# Side-chain replacements in a nanobody against an Aspergillus kinase-domain protein

The target is a protein kinase domain-containing protein from Aspergillus, and the sequence shown may be only one domain of it.

Target sequence: MWSFNLEGRVITLGGRKLRIQEQLTEVLDLELGERSLLLKARNLESQALSLIRMRYQLDPRGFEMDTEEAKREVREIAENEFLHECDVIKLLGDAGLGPRYADHFMCWQPSWMPFPGGYGHFLVMAVPPGENLDEINDELTDRQLDGILTQLARILELLRKNGHRLIDQHPSYLNYDVGTKKLYLVDLTHLRGTDPASKTSFPIDEESPYVETFNIWRAPYRKPQERPKEASKAPPRSGDKSAGKKSSDQPTKKENRPPWRP

Starting nanobody (VHH): QVQLQESGGGLVQAGGSLRLSCAVSGIIYRIPGGYWYRQAPGKQRELVAIIMRQGRADYADSAKGRFTISRDNTKNTVYLQMDNLKPEDTAVYYCNAERLRRNYWGQGTQVTVSS

The two are predicted to dock like this:
């Protein structure tokens, strides 16, 4: 179960009152002493649904942070990693490949959070179309799965070209809209920086281990070299050819952070 | 204090084999995926092989079919088996480890392939 459960709670972000309807993830980062959540919430005035990325500091005494220099370095890394996620959400959203960015807040935790006075970082996004791929994977045809692999490779290659990578892979990080046949990358908990120079990272295509390790392909005995071709009533739709549309990477400005408000 | 120790380099004739080792020590929660890079004189350091946390590997085009990356979690060691070596494989080979978003490099091990 969740170490810190927010379901049903009303929180206030930038004057918006949001009810947390569902807590989707909870991940502990032992190096940063940080917990990361993905939440689905409803604006109590507009009734609009949002995704919220929350990253919050835990008590540093439980982690390897024994000097003020180490604590300061970890805070700076945490801020930079959060701002990188904001930038990547903008990149993906502008390309129609992820949630649309709405807003972000960098605050201090109030008394009801696990480490009052520690940092709390919140990213607000629109909910993308489709359903969690891990929940619907077994219902998809081989042609839908092939189309998903093509789109996934394109998304991951876009990230790599822009200096980003995922250090973990799982189908639960993705939404797939069966009606439009579009794939979205939603969960960036495991996003990290990478050197965008072409000599320091391998290009990503459908056969890349970075795609394969998402484990969205059917069982290996169905796929080793060539899968048996079962009858399909429709030819696979070719993926779109819009490779790597780029928008400008504007760094997210960070000023004096306001105190957190519930 | 992550410390890396590369070993296994040396002089070998074309067509020969070498096995490189990278022992990783210090405060780490777990061996992450492993990386091998090389740098020839006057050239930019380049990625040669990667092994992911899940155990899958990928290689530079110049290394595919000839090099094999592997790891031994009980020894905190990453290996690069290099077969059918060519003179253009001559370089200093480095392994890499990451802690707190910082990359740590060993001193490198020289591989020299004579024709």
């Amino acid at each position: 179960m969740w170490s810190f459960n927010l379901e049903g709670r009303v929180i206030t972000l930038g004057g918006r009152k949001l009810r947390i309807q569902e807590q989707l993830t909870e991940v502990l980062d032992l190096e940063l002493g940080e917990r990361s959540l993905l939440l689905k919430a409803r604006n109590l005035e507009s009734q609009a649904l949002s995704l919220i990325r929350m990253r919050y500091q835990l008590d540093p005494r439980g982690f390897e942070m024994d000097t003020e220099e180490a604590k300061r370095e970890v805070r700076e890394i945490a801020e930079n990693e959060f701002l990188h996620e904001c930038d990547v959400i903008k990149l993906l959203g502008d390309a129609g490949l992820g949630p649309r960015y709405a807003d972000h807040f960098m605050c201090w935790q109030p008394s009801w959070m696990p480490f009052p006075g520690g940092y709390g970082h919140f990213l607000v996004m629109a909910v993308p179309p489709g359903e969690n791929l891990d929940e619907i994977n077994d219902e998809l045809t081989d042609r839908q799965l092939d189309g998903i692999l093509t789109q996934l490779a394109r998304i991951l290659e876009l990230l790599r070209k822009n200096g980003h990578r995922l250090i973990d892979q799982h189908p639960s990080y993705l939404n797939y809209d069966v009606g439009t046949k579009k794939l979205y990358l939603v969960d960036l908990t495991h996003l990290r920086g990478t050197d965008p120079a072409s000599k320091t990272s391998f290009p990503i295509d459908e056969e890349s281990p970075y795609v394969e390790t998402f484990n969205i392909w059917r069982a290996p005995y169905r796929k080793p070299q060539e899968r048996p071709k079962e009858a399909s009533k429709a030819p696979p739709r070719s993926g779109d050819k819009s490779a790597g549309k780029k928008s400008s990477d504007q760094p997210t400005k960070k000023e004096n952070r306001p105190p957190w408000r519930p | 204090q992550v410390q890396l120790q590369e070993s296994g380099g040396g002089l070998v004739q074309a067509g020969g084999s070498l096995r490189l080792s990278c022992a990783v020590s210090g405060i780490i929660y777990r061996i992450p995926g492993g990386y091998w890079y090389r740098q020839a004189p006057g050239k930019q350091r380049e990625l040669v092989a990667i092994i992911m946390r899940q155990g899958r590997a990928d290689y530079a085009d110049s290394a595919k079919g000839r090099f094999t990356i592997s790891r031994d979690n009980t020894k905190n060691t990453v290996y690069l088996q290099m077969d059918n070596l060519k003179p253009e494989d001559t370089a200093v080979y480095y392994c890499n480890a990451e802690r707190l978003r910082r990359n740590y490099w060993g001193q490198g091990t020289q591989v020299t392939v004579s024709s």

All structures and outcomes described here come from computation rather than experiment. Residues are numbered sequentially along each chain, not by an antibody scheme.

The target's site combines acidic residues (D29, E31, E73, E81), the basic R165 and R192, and a largely nonpolar patch around F202, P209 and Y210.

In the starting binder, CDR3 meets the acidic residues with arginines, while its E98 pairs with target R165. Binder L47 and A60 in the framework, with I50, M52 and D58 in CDR2, cover the nonpolar patch. Each trial modifies the template, the best design so far, and is judged against it.

## Trial 1: I27A/I50K/R56Y/L100K

I27A/I50K/R56Y/L100K is predicted to impair binding severely. In the template, binder I50 rests against target F202, R56 forms a salt bridge with target E212, and L100 lies against target E31, while I27 has no consistent partner. The variant has no reliable pose. A charged lysine beside the aromatic ring is a plausible liability, but four simultaneous replacements leave the cause open.

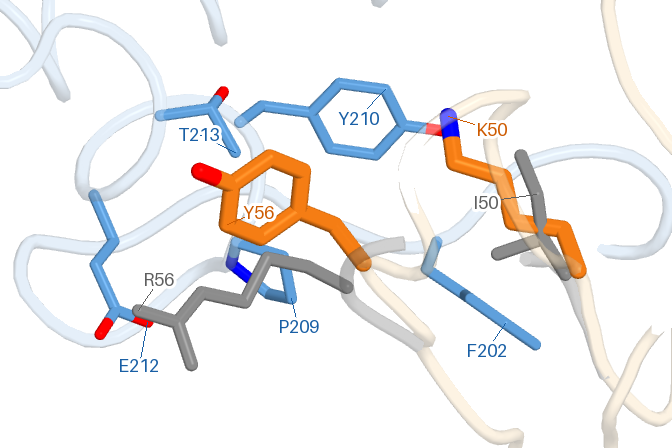
R56Y and I50K on the template's pose near target F202, E212 and T213, with old side chains gray, new ones orange and target residues blue. Dashes in these pictures mark polar contacts in a single prediction; the discussion ignores those that don't recur across predictions.

## Trial 2: A57R/R101H

With A57R/R101H, the modelled interaction gets much weaker. Binder A57 only grazes target P209, whereas R101 forms salt bridges with target D29, E31 and E81 and packs against L32 and I77. Histidine is shorter and mostly uncharged, so it probably cannot span this acidic cluster, although A57R may also contribute.

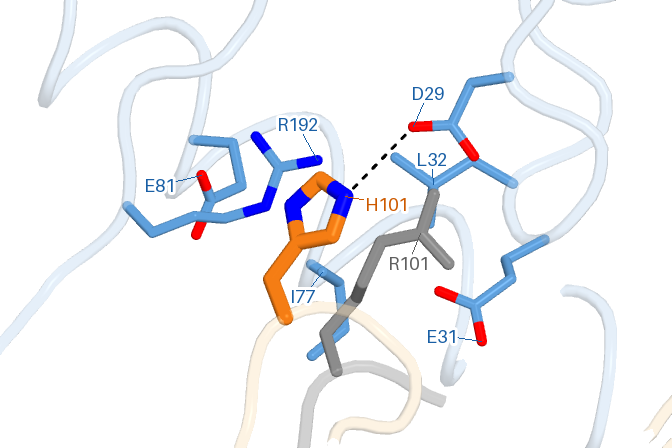
R101H among target D29, E31, L32, I77 and E81.

## Trial 3: R53S/D58S/Y59L/R101D

The R53S/D58S/Y59L/R101D variant underperforms in silico by a wide margin. Aspartate at binder position 101 would face the carboxylates that attracted the arginine, suggesting repulsion. D58S also shortens a side chain that lies against target F202 and P209. Binder R53 and Y59 have only marginal contacts to lose.

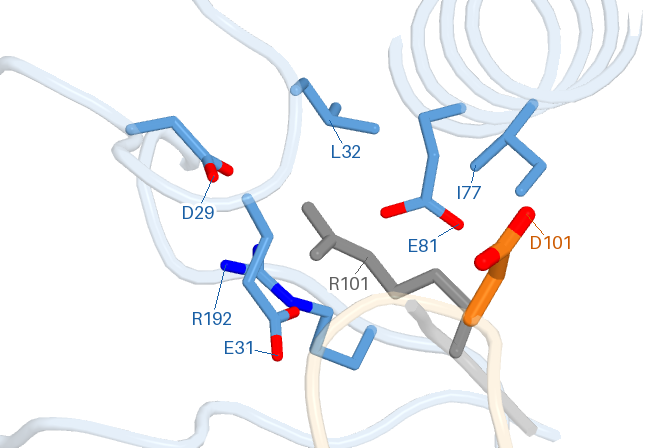
R101D on the template's pose, with target D29, E31, E81 and R192.

## Trial 4: Y35K/D58Y/L100I/R101K

Y35K/D58Y/L100I/R101K is predicted to destabilize the complex greatly. Lysine keeps the charge at binder position 101 but lacks arginine's broad hydrogen-bonding group. Y35K replaces a hydrogen-bond partner of target R165 with a like charge. Either could matter, as could the new shapes at binder positions 58 and 100.

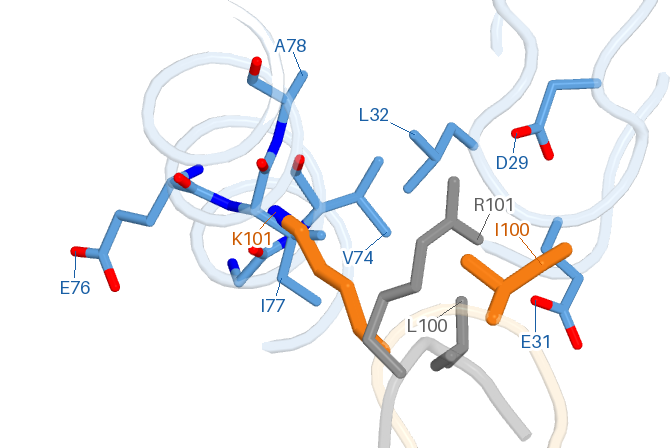
R101K and L100I on the template's pose, near target D29, E31, V74 and I77.

## Trial 5: R99H/L100W

R99H/L100W makes the modelled interaction far weaker. In the template, binder R99 pairs with target E64, and the backbone of L100 hydrogen-bonds to target E31. A bulky tryptophan might displace that backbone, but the variant cannot be placed reliably enough to separate this from the loss of arginine.

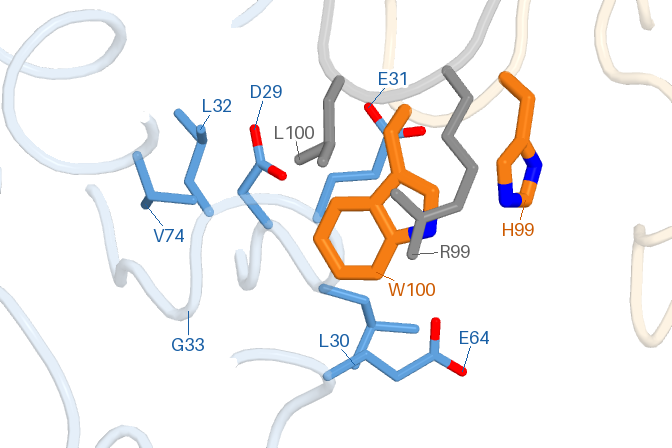
L100W and R99H on the template's pose, with target E31, E64 and V74.

## Trial 6: M52L/Q54S

For M52L/Q54S, the prediction is sharply impaired binding. Binder M52 sits against target P209, Y210 and T213, and Q54 hydrogen-bonds to target Q169. Leucine preserves hydrophobic character, whereas serine may be too short to reach glutamine's partner. This trial alone does not distinguish their effects.

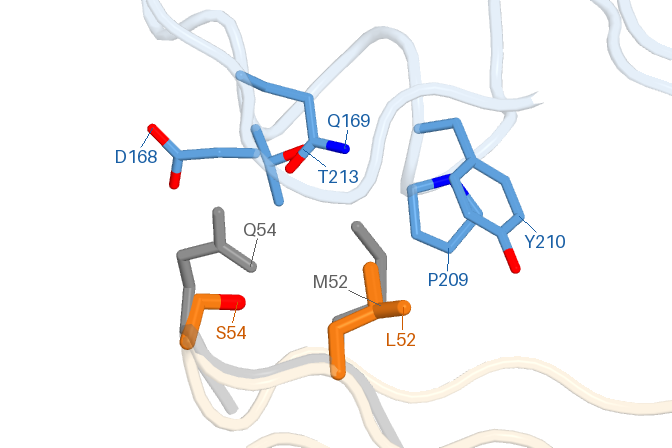
M52L and Q54S on the template's pose, beside target Q169, P209, Y210 and T213.

## Trial 7: Y59M/R99P

Y59M/R99P strongly underperforms the template in silico. Binder Y59 merely brushes target F202. Proline at position 99 gives up the salt bridge to target E64 and, perhaps more importantly, restricts the backbone of CDR3 close to R101.

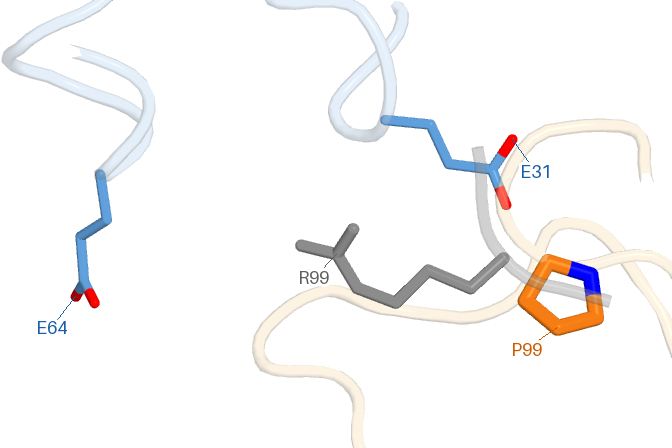
R99P with target E31 and E64.

## Trial 8: Y29S/R102A

A large destabilization of the complex is predicted for Y29S/R102A. Binder Y29 lies across target L30 and E31 and hydrogen-bonds to the L30 backbone, while binder R102 pairs with target E73. Both replacements shorten side chains that reach the target, probably sacrificing contacts from CDR1 and CDR3 together.

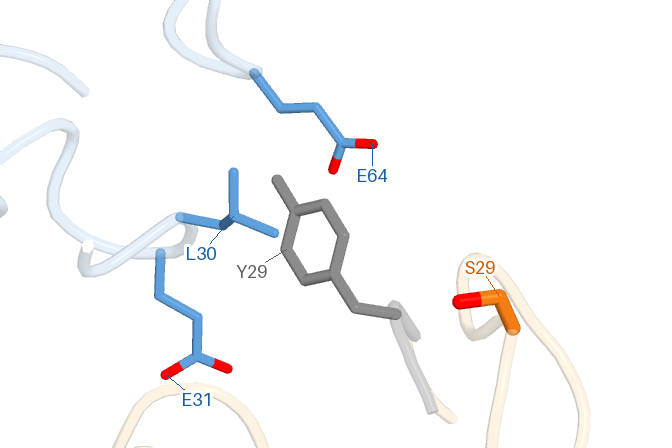
Y29S on the template's pose, near target L30, E31 and E64.

## Trial 9: I27Y/R99Y/L100H/R101I

The modelled interaction gets much weaker with I27Y/R99Y/L100H/R101I. CDR3 loses positive charge opposite an acidic surface. Isoleucine at binder position 101 might still pack against target L32 or I77, but it cannot form salt bridges. That loss is a likely contributor, though it is not isolated.

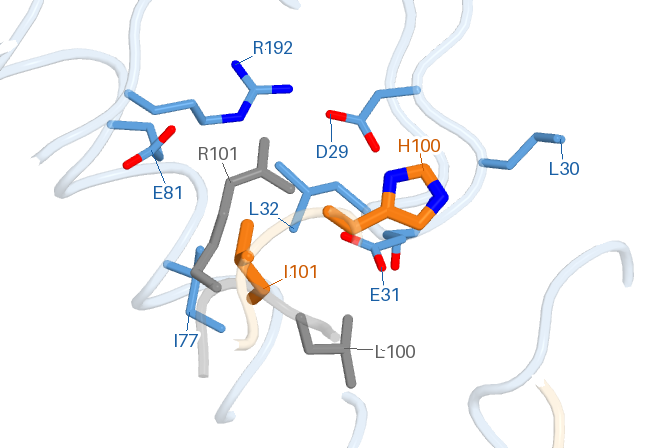
R101I and L100H on the template's pose, among target D29, E31, L32, I77 and E81.

## Trial 10: M52L/Q54S/A57T/R99T

M52L/Q54S/A57T/R99T is predicted to impair binding heavily. It repeats the pair from trial 6, adds a threonine near target P209 and removes the arginine that pairs with target E64. No dependable pose emerges, so the result shows only that the threonines do not rescue M52L/Q54S.

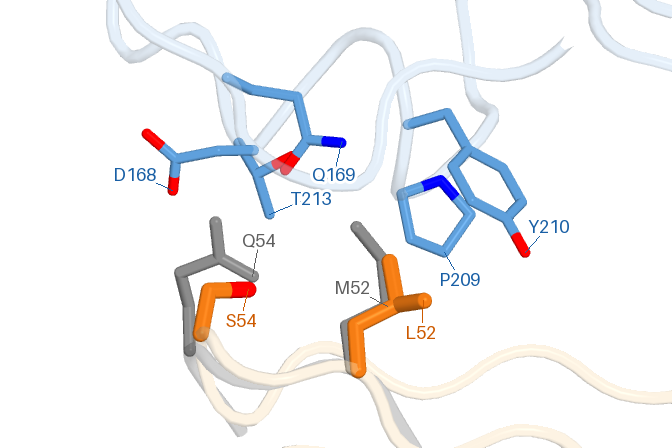
M52L and Q54S on the template's pose, with target D168, Q169, P209 and Y210.

## Trial 11: I50L/L100F

In silico, I50L/L100F underperforms markedly. Both positions stay hydrophobic, but the branching changes beside target F202 and a ring appears beside target E31. Shape may matter at one or both, although the template's contacts do not explain so large a loss.

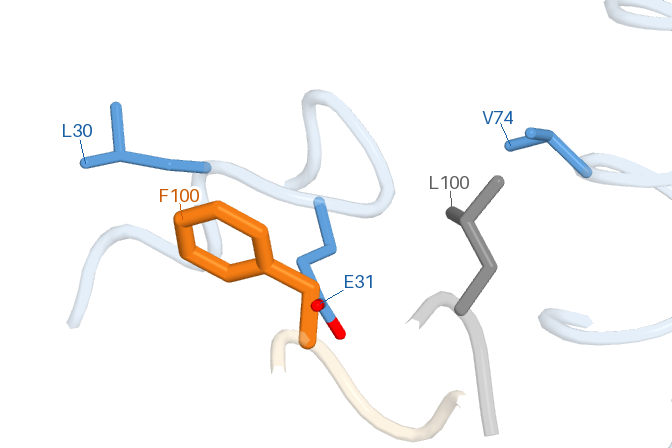
L100F on the template's pose, near target L30, E31 and V74.

## Trial 12: M52F/Y59W

M52F/Y59W is predicted to destabilize the complex severely. A rigid ring replaces the flexible methionine against target P209, Y210 and T213, and a larger ring sits near target F202. Crowding is a reasonable inference, with no trustworthy pose to confirm it.

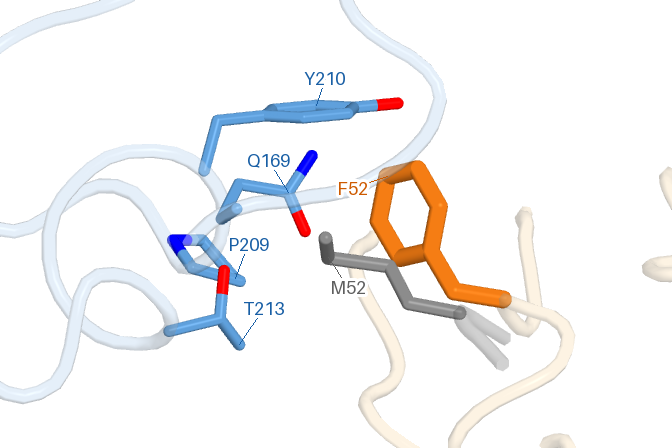
M52F on the template's pose, beside target P209, Y210 and T213.

## Trial 13: I50K/Q54M/E98F/L100A

With I50K/Q54M/E98F/L100A, the modelled interaction becomes far weaker. E98F removes the charge that pairs with target R165, and Q54M removes the amide that bonds to target Q169. Lysine again faces target F202, and alanine offers target E31 less packing surface. Any of these could contribute.

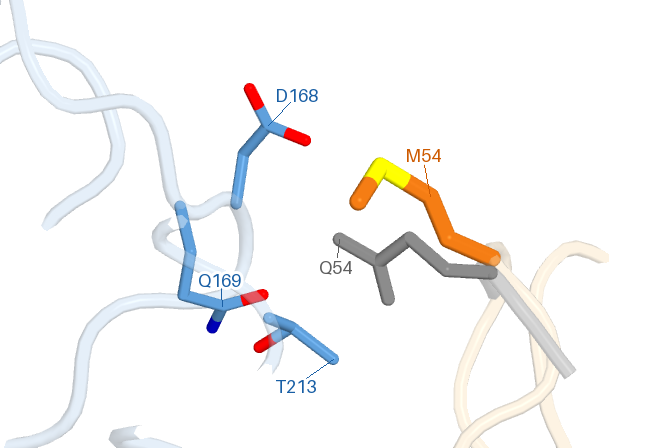
Q54M on the template's pose, with target D168, Q169 and T213.

## Trial 14: A57N/L100I

A57N/L100I is predicted to impair binding greatly, leaving the starting design as the template. Binder A57 has little contact to lose. Isoleucine branches close to the main chain and might disturb the backbone hydrogen bond from position 100 to target E31, but the contacts give no firm explanation.

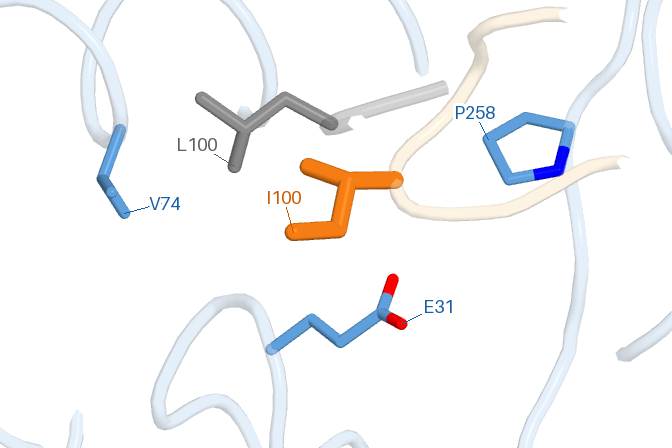
L100I with target E31, V74 and P258.

## Trial 15: M52L/R56A/A57T/R99T

M52L/R56A/A57T/R99T outperforms the template in silico, and all four replacements are carried forward. The binder adopts a different pose. Its L52 keeps methionine's contacts with target P209, Y210 and T213, and T57 still only grazes P209. Binder A56 packs against target P209 and E212 in place of the salt bridge. T99 exchanges the pairing with target E64 for packing and a hydrogen bond at target E31, plus a bond from its backbone to target R192.

Those two salt bridges are therefore dispensable in this combination, and the smaller side chains may permit the new fit. Trial 10 differs only in having Q54S instead of R56A, which points to keeping Q54, shortening R56, or both.

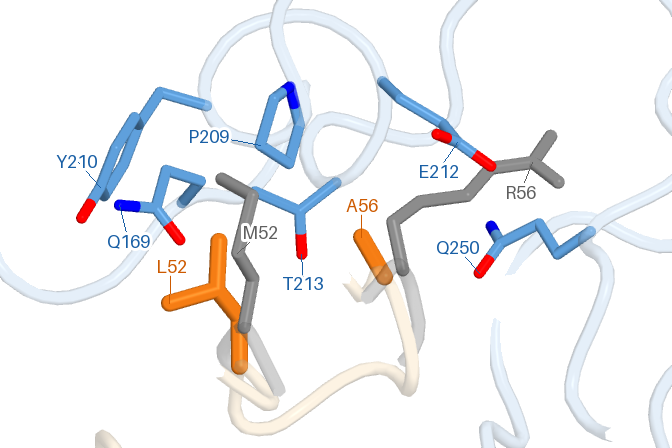
M52L and R56A, with the old binder laid onto the new pose, near target P209, Y210, E212 and T213.

## Trial 16: P32K/G33N

With P32K/G33N, the modelled interaction gets much stronger, and this variant becomes the template. Neither original CDR1 residue has a consistent partner. Now binder K32 packs against target I167, presumably through its hydrocarbon stem, and N33 hydrogen-bonds to the I167 backbone.

The pose also shifts. Binder E46 packs against target K199, while L47 gains a main-chain hydrogen bond with K199 and contact with target S201. Binder Q44, L52 and A56 lose contacts with target K199, T213 and E212, respectively. The gain plausibly reflects both the new CDR1 contacts and the reseated framework, and neither replacement can be credited alone.

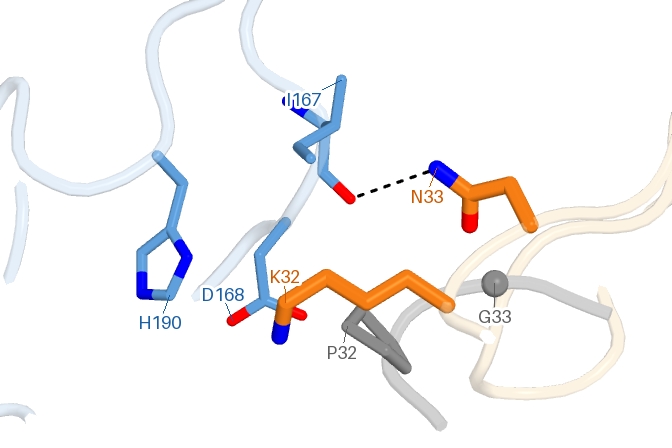
P32K and G33N beside target I167, D168 and H190.

## Trial 17: Y29S/K32L/T99L/R102G

Y29S/K32L/T99L/R102G is predicted to impair binding and is not kept. Binder S29 trades tyrosine's packing for a backbone hydrogen bond to target E31, and L32 still touches target I167. Binder L99 retains the backbone bond to target R192 but loses threonine's bond to E31. G102 loses both the salt bridge to target E73 and the bond to R192.

As the pose shifts, binder I27 gains contact with target A70, and I28 with target V74 and I77. However, binder N33 loses its bond to target I167, E46 its packing against target K199, and L47 its bond to K199. The added nonpolar contact apparently does not compensate.

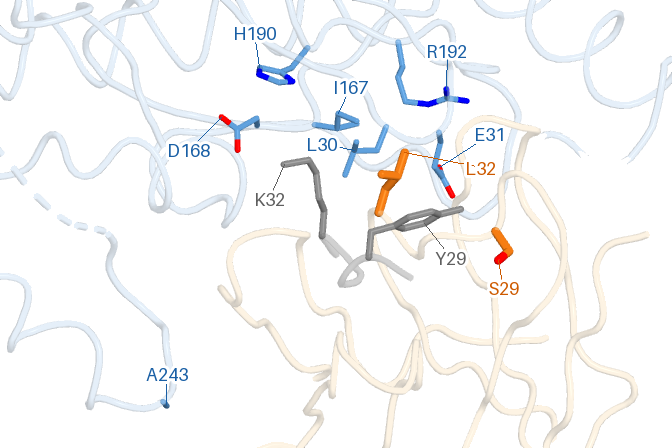
K32L and Y29S with target L30, E31, I167 and H190.

## What the target wants from a binder

The best design carries P32K/G33N/M52L/R56A/A57T/R99T. It far outperforms the start in silico, and its interface is predicted with confidence.

Final sequence: QVQLQESGGGLVQAGGSLRLSCAVSGIIYRIKNGYWYRQAPGKQRELVAIILRQGATDYADSAKGRFTISRDNTKNTVYLQMDNLKPEDTAVYYCNAETLRRNYWGQGTQVTVSS

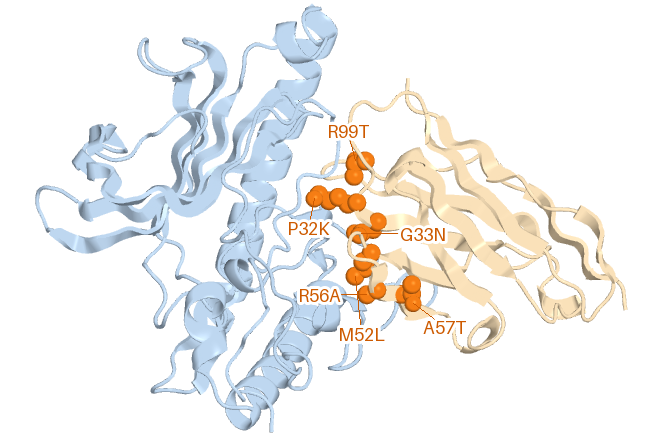
The final complex, with the target pale blue, the binder pale orange and side chains that differ from the start as orange spheres.

In CDR3, the predictions favor complementary charge and hydrogen bonding. Binder R101 pairs with target D29, E34 and E81, R102 with target E73, and E98 with target R165. A small hydroxyl side chain at 99 and leucine at 100 engage target E31.

Against target F202, P209 and Y210, they favor close packing from binder L47, I50, L52, A56, D58 and A60, most of them small or aliphatic. Polar contacts flank this patch, joining binder E46, R53 and Q54 to target K199, D168 and N215, respectively. In CDR1, they favor an aromatic residue at 29 against target L30 and E31, with a long side chain at 32 and an amide at 33 to engage target I167.

The predictions argue against replacing binder R101 or L100, putting charge at 50 or a ring at 52, and shortening Y29, Q54 or R102. Each caution comes from combined replacements, so it marks a likely risk rather than an isolated effect.